The binder covered a largely nonpolar surface of a Crp/Fnr family transcriptional regulator from Listeria, formed by one long helix and the loops and strands beside it. Every structure and binding effect described here was predicted by computation, not measured.

Target sequence: MDKQLEVILEDLEVSKADKDWVTYDTLSEGQTLENRHLLKHFLILEKGTLHLENQNTQILQFFTSGDIVFLSPFDMNVDMQLKLVCDQTAKIVFVDREYFLNFAANKASYMEWLLTSVLSNSAALCFELMKHDLPADERIVYTLQRLCKKTKTEEEATRDYYEVPNFLNKTKMAQYGAMSRKNLYNKLEILEETDQVKQKKEKVFVTATTI

Starting binder, with 72 residues in three helices: SLNEYFARLITVQKKLTQKRFKKKVKKMSDKKRKEHEKKMKKLTKVFDKYFNAGQYAAAAFVLFEMILLTFQ

Predicted structure:
């Protein structure tokens, strides 16, 4: 977890006084949070993995340790039903939006962290928009590479292949890659023939080479 | 400056989103397209208000909504 985030969380906890402005929860694999539970809070993910899903079961984004999850107030958007789905047991912090914003108003580094986090989340969604222009075989390589780069250490990032995290099973790979499971299996076989993917003992590895 | 950096990032993301939105709505029925265009027009007015006032965090939240609308 980012050291700056640890400092922010410690400051928020010490400063909250007797109010429930900072609360904690744990989600088990398969549990969900619907958007009505996030309207007044920022959610900070300390540990685990969550993903954001729309009403069509499209996976829009994965969140890992150190990420902030937020949803805009619904009164400016249509009835989009979004939910967070837990992929790996998650420890999460709920921070009241107004409390955080008032707290950050006097600390420029905290407002910078928030704005950077919001823009990082927006960029991830922008990349999700762009990937649908790719043919299925390129789309799945791109999809796996982006997730692996998000979850790898600096040391792992220098390897020729990334191991796809175990929580991303074939069903979720197809879901995130926007294709059927049958098409996914076919594309993975083709990609093995060109050394862009390796499959061994139910594990999937994707090339680290970007093109 | 930091504000110039954020303004540039927000502008790039907004332009990409609006371009992708235009492609998306061409594939919709006339009724659905008009509804989506009406909603995007409202969001864009709110975005422009915050962005032109230099309230980049607020503008970024509105941008996030604009992106989500493009996934519908």
């Amino acid at each position: 977890m980012d050291k700056q985030l640890e400092v922010i969380l410690e400051d928020l906890e010490v400063s909250k006084a007797d109010k429930d402005w900072v609360t904690y929860d744990t989600l088990s694999e398969g549990q969900t949070l619907e958007n009505r539970h996030l309207l007044k809070h920022f959610l900070i993910l300390e540990k685990g993995t969550l993903h954001l899903e729309n009403q069509n079961t499209q996976i829009l984004q994965f969140f890992t340790s150190g990420d902030i999850v937020f949803l805009s107030p619904f009164d400016m958007n249509v009835d989009m039903q979004l939910k967070l789905v837990c992929d790996q047991t998650a420890k999460i912090v709920f921070v009241d939006r107004e409390y955080f914003l008032n707290f950050a108003a006097n600390k420029a580094s905290y407002m910078e962290w928030l704005l950077t986090s919001v823009l990082s989340n927006s960029a991830a969604l922008c990349f999700e928009l762009m990937k649908h222009d790719l043919p299925a075989d390129e789309r799945i390589v791109y999809t796996l590479q982006r997730l692996c780069k998000k979850t790898k250490t600096e040391e792992e990032a220098t390897r020729d292949y990334y191991e796809v995290p175990n929580f991303l099973n074939k069903t979720k790979m197809a879901q995130y890659g926007a294709m059927s499971r049958k098409n996914l299996y076919n594309k993975l076989e083709i990609l093995e023939e060109t050394d862009q993917v390796k499959q061994k003992k139910e594990k999937v590895f994707v090339t680290a080479t970007t093109i | 400056s930091l504000n110039e950096y954020f303004a540039r990032l927000i502008t790039v993301q907004k332009k990409l989103t609006q371009k992708r939105f235009k492609k998306k709505v061409k594939k919709m029925s006339d009724k659905k397209r008009k509804e989506h265009e009406k909603k995007m027009k409202k969001l864009t007015k709110v975005f422009d208000k915050y962005f032109n006032a230099g309230q980049y965090a607020a503008a970024a939240f509105v941008l996030f909504e604009m992106i989500l609308l493009t996934f519908q």

Each candidate was made from the best design so far, and its substitutions were carried forward only where stated. Residues belong to the binder unless marked as the target's.

## Candidate 1

Arginine stood in place of Lys23, which had grazed target Asp133, and methionine in place of Ile67, which had lain against target Ser122, Leu125 and Cys126. Predicted affinity was compromised. No reliable complex emerged, leaving the cause unclear.

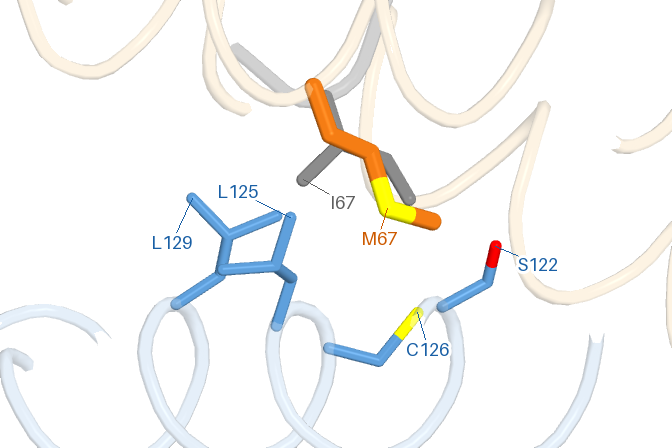
Methionine in place of Ile67 near target Ser122, Leu125 and Cys126, with the old side chain gray, the new one orange and target residues blue. The close-ups each come from a single predicted structure, whose polar contacts are dashed; only those that persist from model to model count as bonds in the text.

## Candidate 2

Tryptophan in place of Tyr56 accompanied glycine in place of Glu65. Tyr56 had brushed target Leu115, while Glu65 had hydrogen-bonded to target Asn77 and the target's Ser72 backbone. The pair probably impaired binding severely, according to the prediction. No dependable pose was found; glycine may have both removed those bonds and destabilized helix 3.

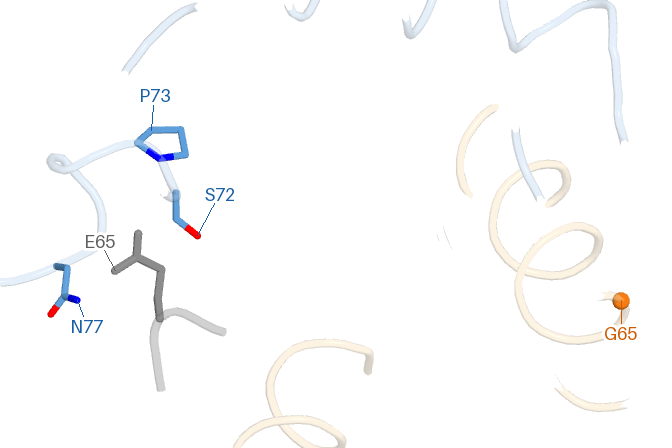
Glycine in place of Glu65, laid onto the earlier pose near target Ser72, Pro73 and Asn77.

## Candidate 3

Methionine in place of Phe71 removed a ring that had touched target Leu60, Leu125, Glu128 and Leu129. The computed effect on binding was negative. The binder could not be placed confidently, suggesting that this design relied on the ring.

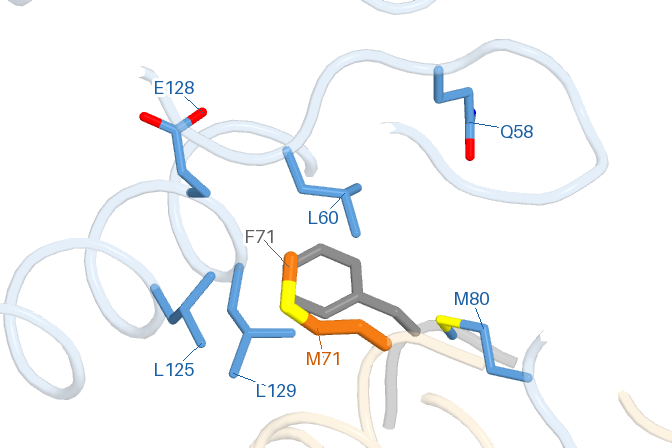
Methionine in place of Phe71, near target Leu60, Leu125, Glu128 and Leu129.

## Candidate 4

Helix 1 received tyrosine in place of Leu2, which had met target Glu112, and glycine in place of Leu16, which had met target Cys126 and Met130. It seemed that these left predicted affinity lower. The pose was uncertain, perhaps because glycine offers no side chain for packing and favors helices poorly.

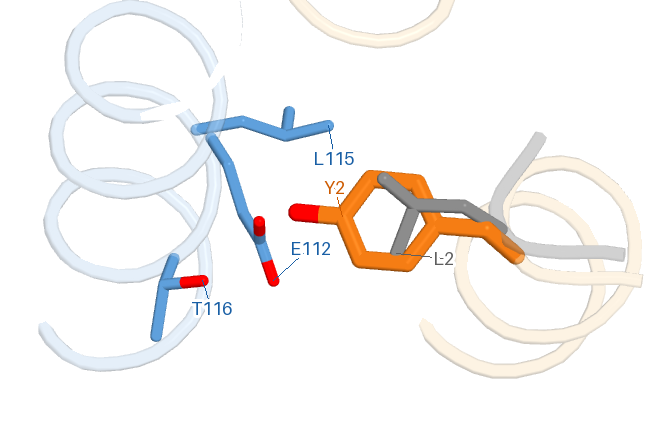
Tyrosine in place of Leu2, near target Glu112, Leu115 and Thr116.

## Candidate 5

Glutamine stood in place of Phe61, which had reached from helix 3 to target Phe42, Phe70 and Val118. This sequence was predicted to bind more loosely. No clear pose resulted; a polar amide presumably suited that hydrophobic patch poorly.

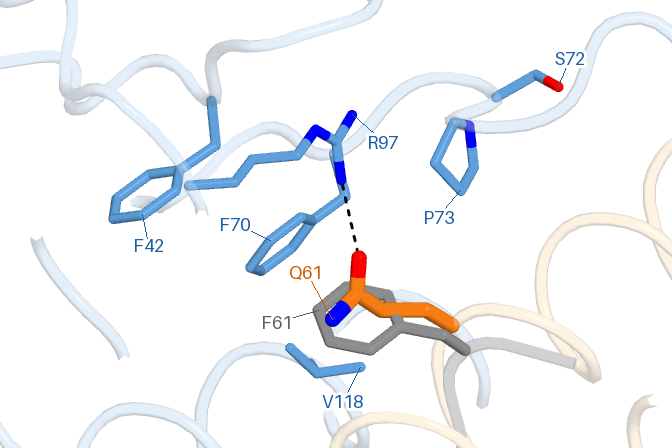
Glutamine in place of Phe61, near target Phe42, Phe70 and Val118.

## Candidate 6

Leucine stood in place of Gln13, which had hydrogen-bonded to the target's Leu119 backbone and touched target Ser122, Ala123 and Cys126. The binder's modelled hold was about unchanged. Leucine kept the packing without the hydrogen bond, which apparently mattered little.

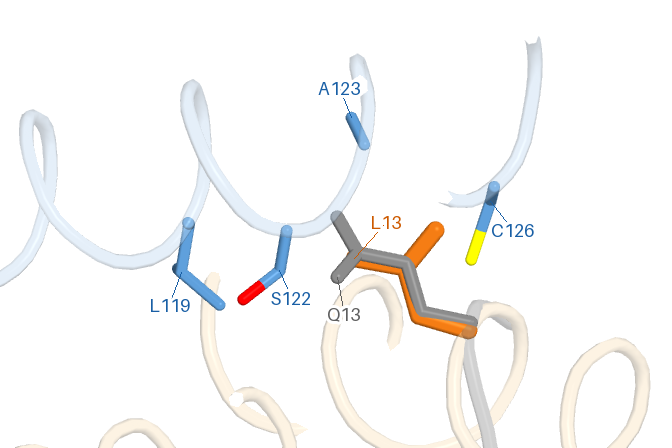
Leucine in place of Gln13, near target Leu119, Ser122, Ala123 and Cys126.

## Candidate 7

Helix 3 carried aspartate in place of Leu68, which had rested on target Met80 and Leu82. Predicted affinity was badly compromised. No trustworthy complex was obtained, plausibly because burying a charge among nonpolar groups is costly.

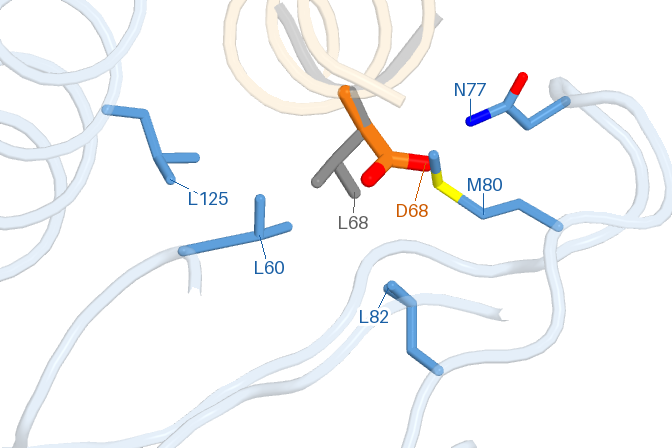
Aspartate in place of Leu68, laid onto the earlier pose near target Leu60, Met80 and Leu82.

## Candidate 8

Glutamine in place of Arg20 accompanied tyrosine in place of Val46. Arg20 had formed a salt bridge with target Asp133, and had both touched target Leu129 and hydrogen-bonded to its backbone; Val46 had skimmed target Met76. By computation, the pair probably improved binding greatly, and both were carried forward.

Gln20 still touched target Leu129 and hydrogen-bonded to target Asp133, whereas Tyr46 made no lasting target contact. The shorter amide may have fitted better, although an indirect contribution from tyrosine could not be excluded.

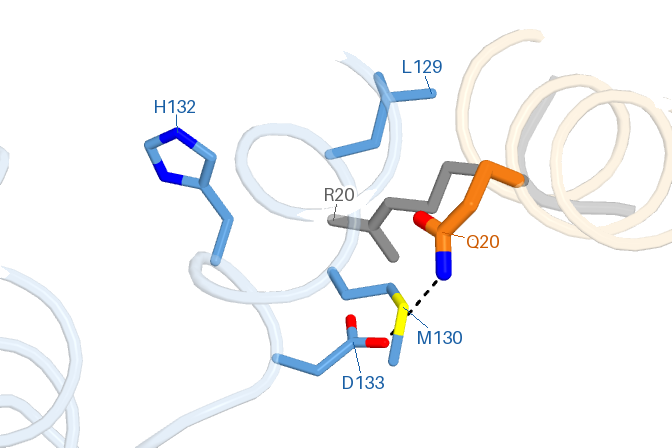
Glutamine in place of Arg20, near target Leu129, Met130 and Asp133.

## Candidate 9

Isoleucine stood in place of Leu16, which had contacted target Cys126 and Met130, and tyrosine in place of Thr70, which had contacted target Leu129. The predicted effect on binding was strongly negative. Tyr70 additionally reached target His132, but Ile16 lost target Cys126 and Phe71 lost target Leu125. The altered shapes may have disturbed packing along the target helix.

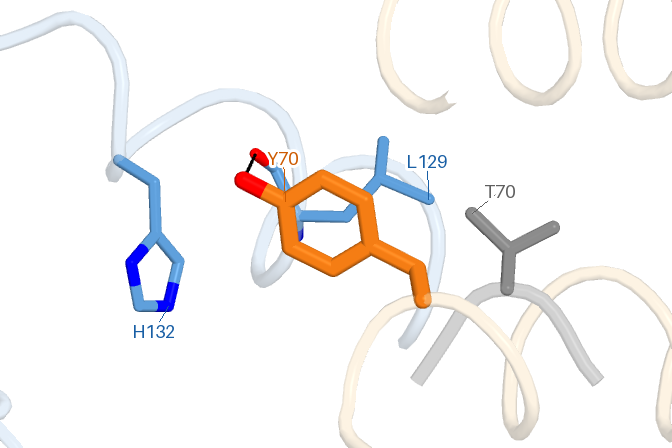
Tyrosine in place of Thr70, near target Leu129 and His132.

## Candidate 10

Alanine in place of Phe6 accompanied serine in place of Phe64. Phe6 had touched target Leu115 and Leu119; Phe64 had touched target Phe70, Leu71, Ser122 and Leu125. The pair appeared to leave computed affinity higher, and both were kept.

Ala6 retained both partners, Ser64 hydrogen-bonded to target Asn121, and Ala60 gained contact with target Val118. Although some other contacts disappeared, smaller side chains may have let the helices settle more comfortably.

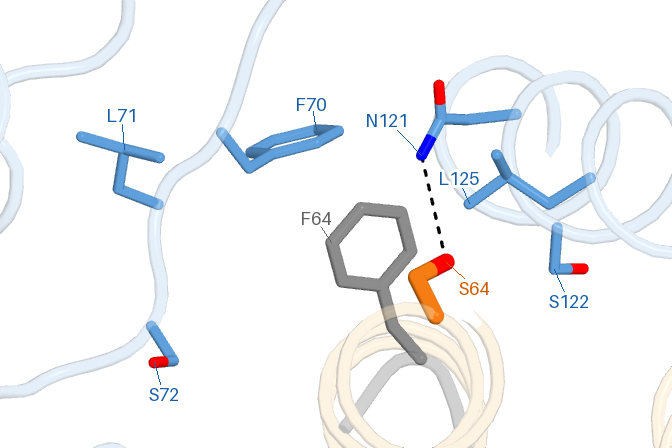
Serine in place of Phe64, near target Phe70, Leu71, Asn121 and Leu125.

## Candidate 11

Glutamate stood in place of Leu2, which by now touched target Glu112 and Leu115. The resulting sequence was expected to bind more loosely. Glu2 lost target Leu115 and lay close to target Glu112, where the like charges probably repelled.

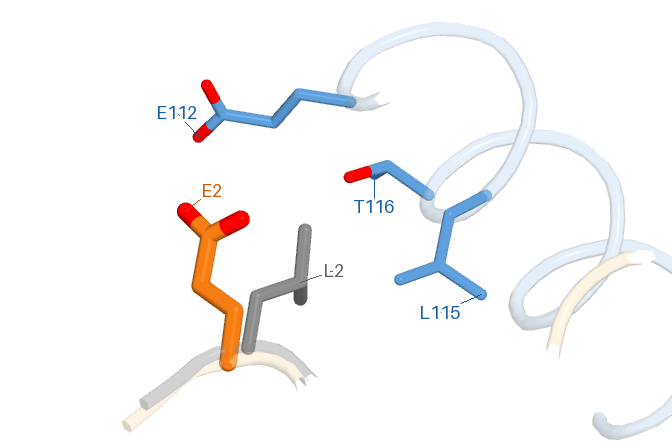
Glutamate in place of Leu2, near target Glu112 and Leu115.

## Candidate 12

Phenylalanine in place of Ala57 accompanied asparagine in place of Phe61. Ala57 had touched target Leu115, and Phe61 target Phe70, Ser72 and Val118. With both, the predicted hold was essentially unchanged. Asn61 scarcely reached the surface, but Phe57 nestled into a hydrophobic patch including target Phe42, Phe70, Leu114 and Val118. One ring may have compensated for the other from a helical turn away.

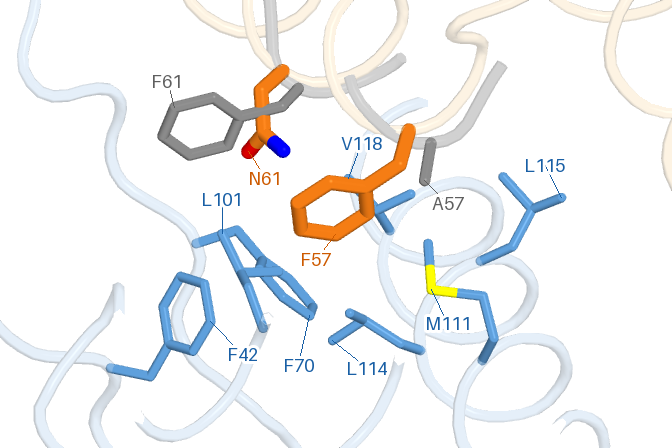
Phenylalanine in place of Ala57 and asparagine in place of Phe61, near target Phe42, Phe70 and Val118.

## Candidate 13

Methionine again stood in place of Phe71, which now touched target Leu60, Glu128, Leu129 and His132, with its backbone hydrogen-bonded to target Asn54. Predicted affinity was improved, and the substitution was retained.

Met71 kept target Leu60, Glu128 and Leu129, while Leu68 gained target Leu52, Gln20 gained target Met130, and Gln72 hydrogen-bonded to target Asn54. The contrast with candidate 3 suggested that the intervening substitutions had created a setting that suited a flexible side chain.

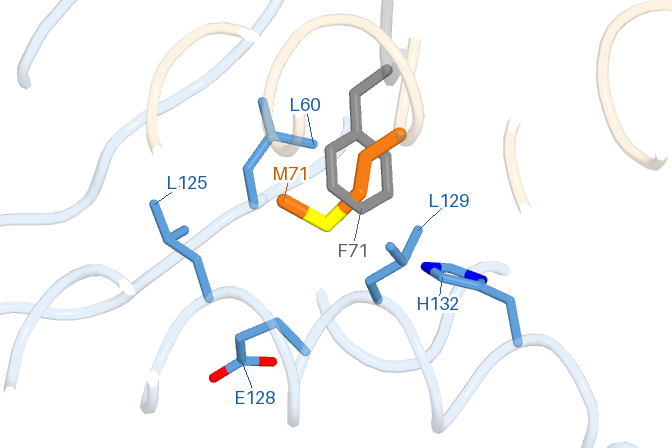
Methionine in place of Phe71, near target Leu60, Glu128, Leu129 and His132.

## Candidate 14

Isoleucine stood in place of Ala6, which had touched target Leu115 and Leu119, and alanine in place of Gln20, which had engaged target Leu129, Met130 and Asp133. As modelled, the pair probably impaired binding greatly. Ile6 kept its partners, but Leu2 and Leu9 lost theirs, and Ala20 retained only target Leu129. Crowding at position 6, the lost hydrogen bond at 20, or both could have been responsible.

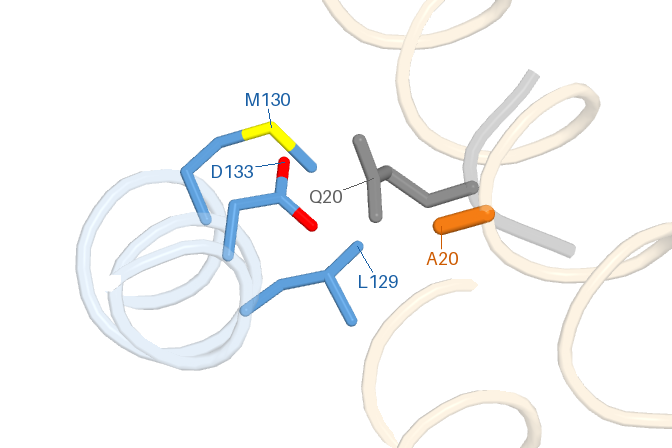
Alanine in place of Gln20, near target Leu129, Met130 and Asp133.

## Candidate 15

Valine in place of Tyr50 accompanied lysine in place of Ile67. Tyr50 had rested on target Phe74, and Ile67 on target Leu125 and Leu129. The modelled effect on binding was negative. Val50 had no consistent partner, and Lys67 hydrogen-bonded to target Ser122 but lost target Leu129. The new bonds apparently did not repay the lost nonpolar packing.

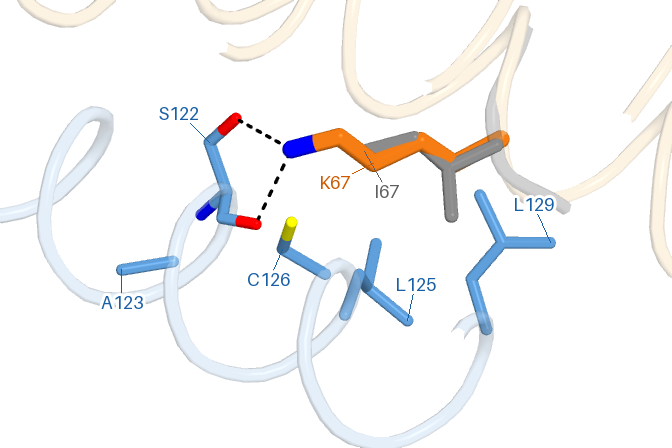
Lysine in place of Ile67, near target Ser122, Leu125, Cys126 and Leu129.

## Candidate 16

Serine stood in place of Gln20, the partner of target Leu129, Met130 and Asp133, and leucine in place of Met71, the partner of target Leu60, Glu128 and Leu129. These seemed to leave predicted affinity far lower. The binder shifted, Ser20 hardly reached the target, and Leu71 lost target Glu128. Both side chains may have been too short to preserve the earlier fit.

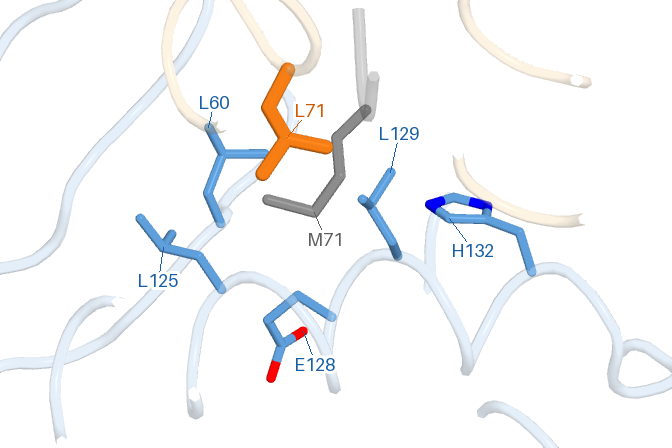
Leucine in place of Met71, near target Leu60, Glu128 and Leu129.

## Candidate 17

Methionine stood in place of Phe61, then against target Phe70, Pro73 and Val118. This sequence was predicted to bind about as tightly as before. Met61 touched target Phe42, Phe70, Leu114 and Val118, suggesting that nonpolar bulk mattered more than aromaticity.

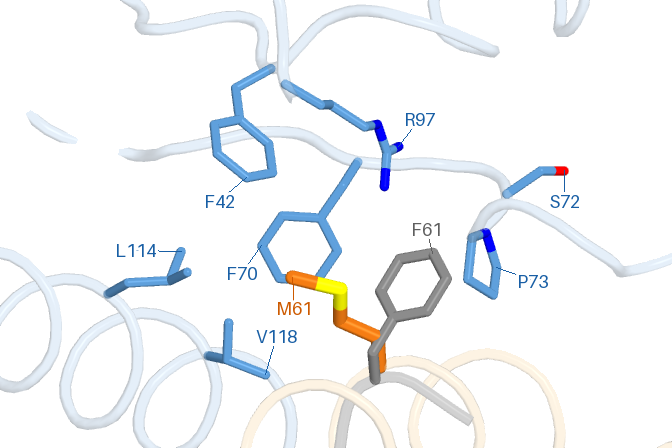
Methionine in place of Phe61, near target Phe42, Phe70, Leu114 and Val118.

## Candidate 18

Phenylalanine stood in place of both Leu9, which had touched target Leu119, and Leu68, which had touched target Leu52, Leu60, Met80 and Leu125. The computed hold loosened sharply. Both rings added contacts, but Leu16 lost target Cys126 and Met130, and Gln72 lost its hydrogen bond. The extra bulk may have displaced other parts of the interface.

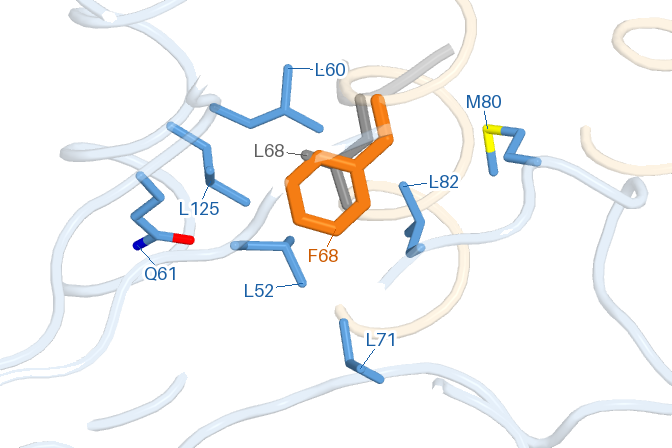
Phenylalanine in place of Leu68, near target Leu52, Leu60, Met80 and Leu125.

## The final design

Candidate 13 was the best overall, with predicted binding far better than the start's. It carried Ala6, Gln20, Tyr46, Ser64 and Met71.

Final sequence: SLNEYAARLITVQKKLTQKQFKKKVKKMSDKKRKEHEKKMKKLTKYFDKYFNAGQYAAAAFVLSEMILLTMQ

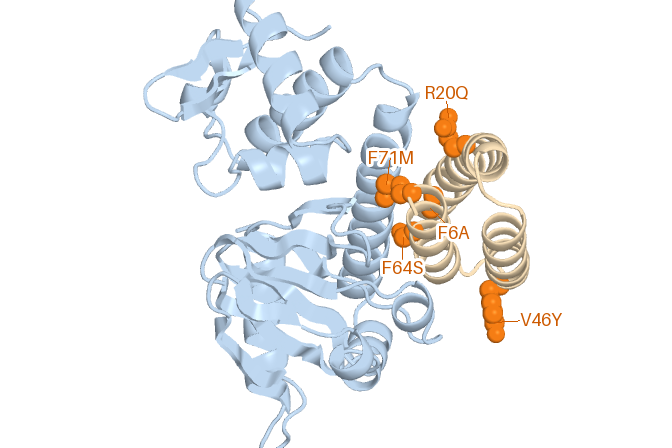
The final complex, with the target pale blue, the binder pale orange and side chains that differ from the start as orange spheres.

The predictions favored an interface carried mainly by helices 1 and 3. On helix 1, nonpolar Leu2, Ala6, Leu9 and Leu16 followed the long target helix, and Gln20 supplied a polar group long enough to reach target Asp133. On helix 3, the preferences were phenylalanine or methionine at 61, isoleucine at 67 and leucine at 68. Small residues at 6 and 64 were favored as a pair, as were Gln20 and Tyr46, and methionine at 71 helped only after those four substitutions.

The predictions argued against negative charge at 2 or 68, and against a polar residue at 61 without a nearby hydrophobic replacement. Less certainly, because these came in pairs, they disfavored glycine at 16 or 65, short side chains at 20, lysine at 67, and added rings at 9, 68 or 70, even where those rings made more contacts.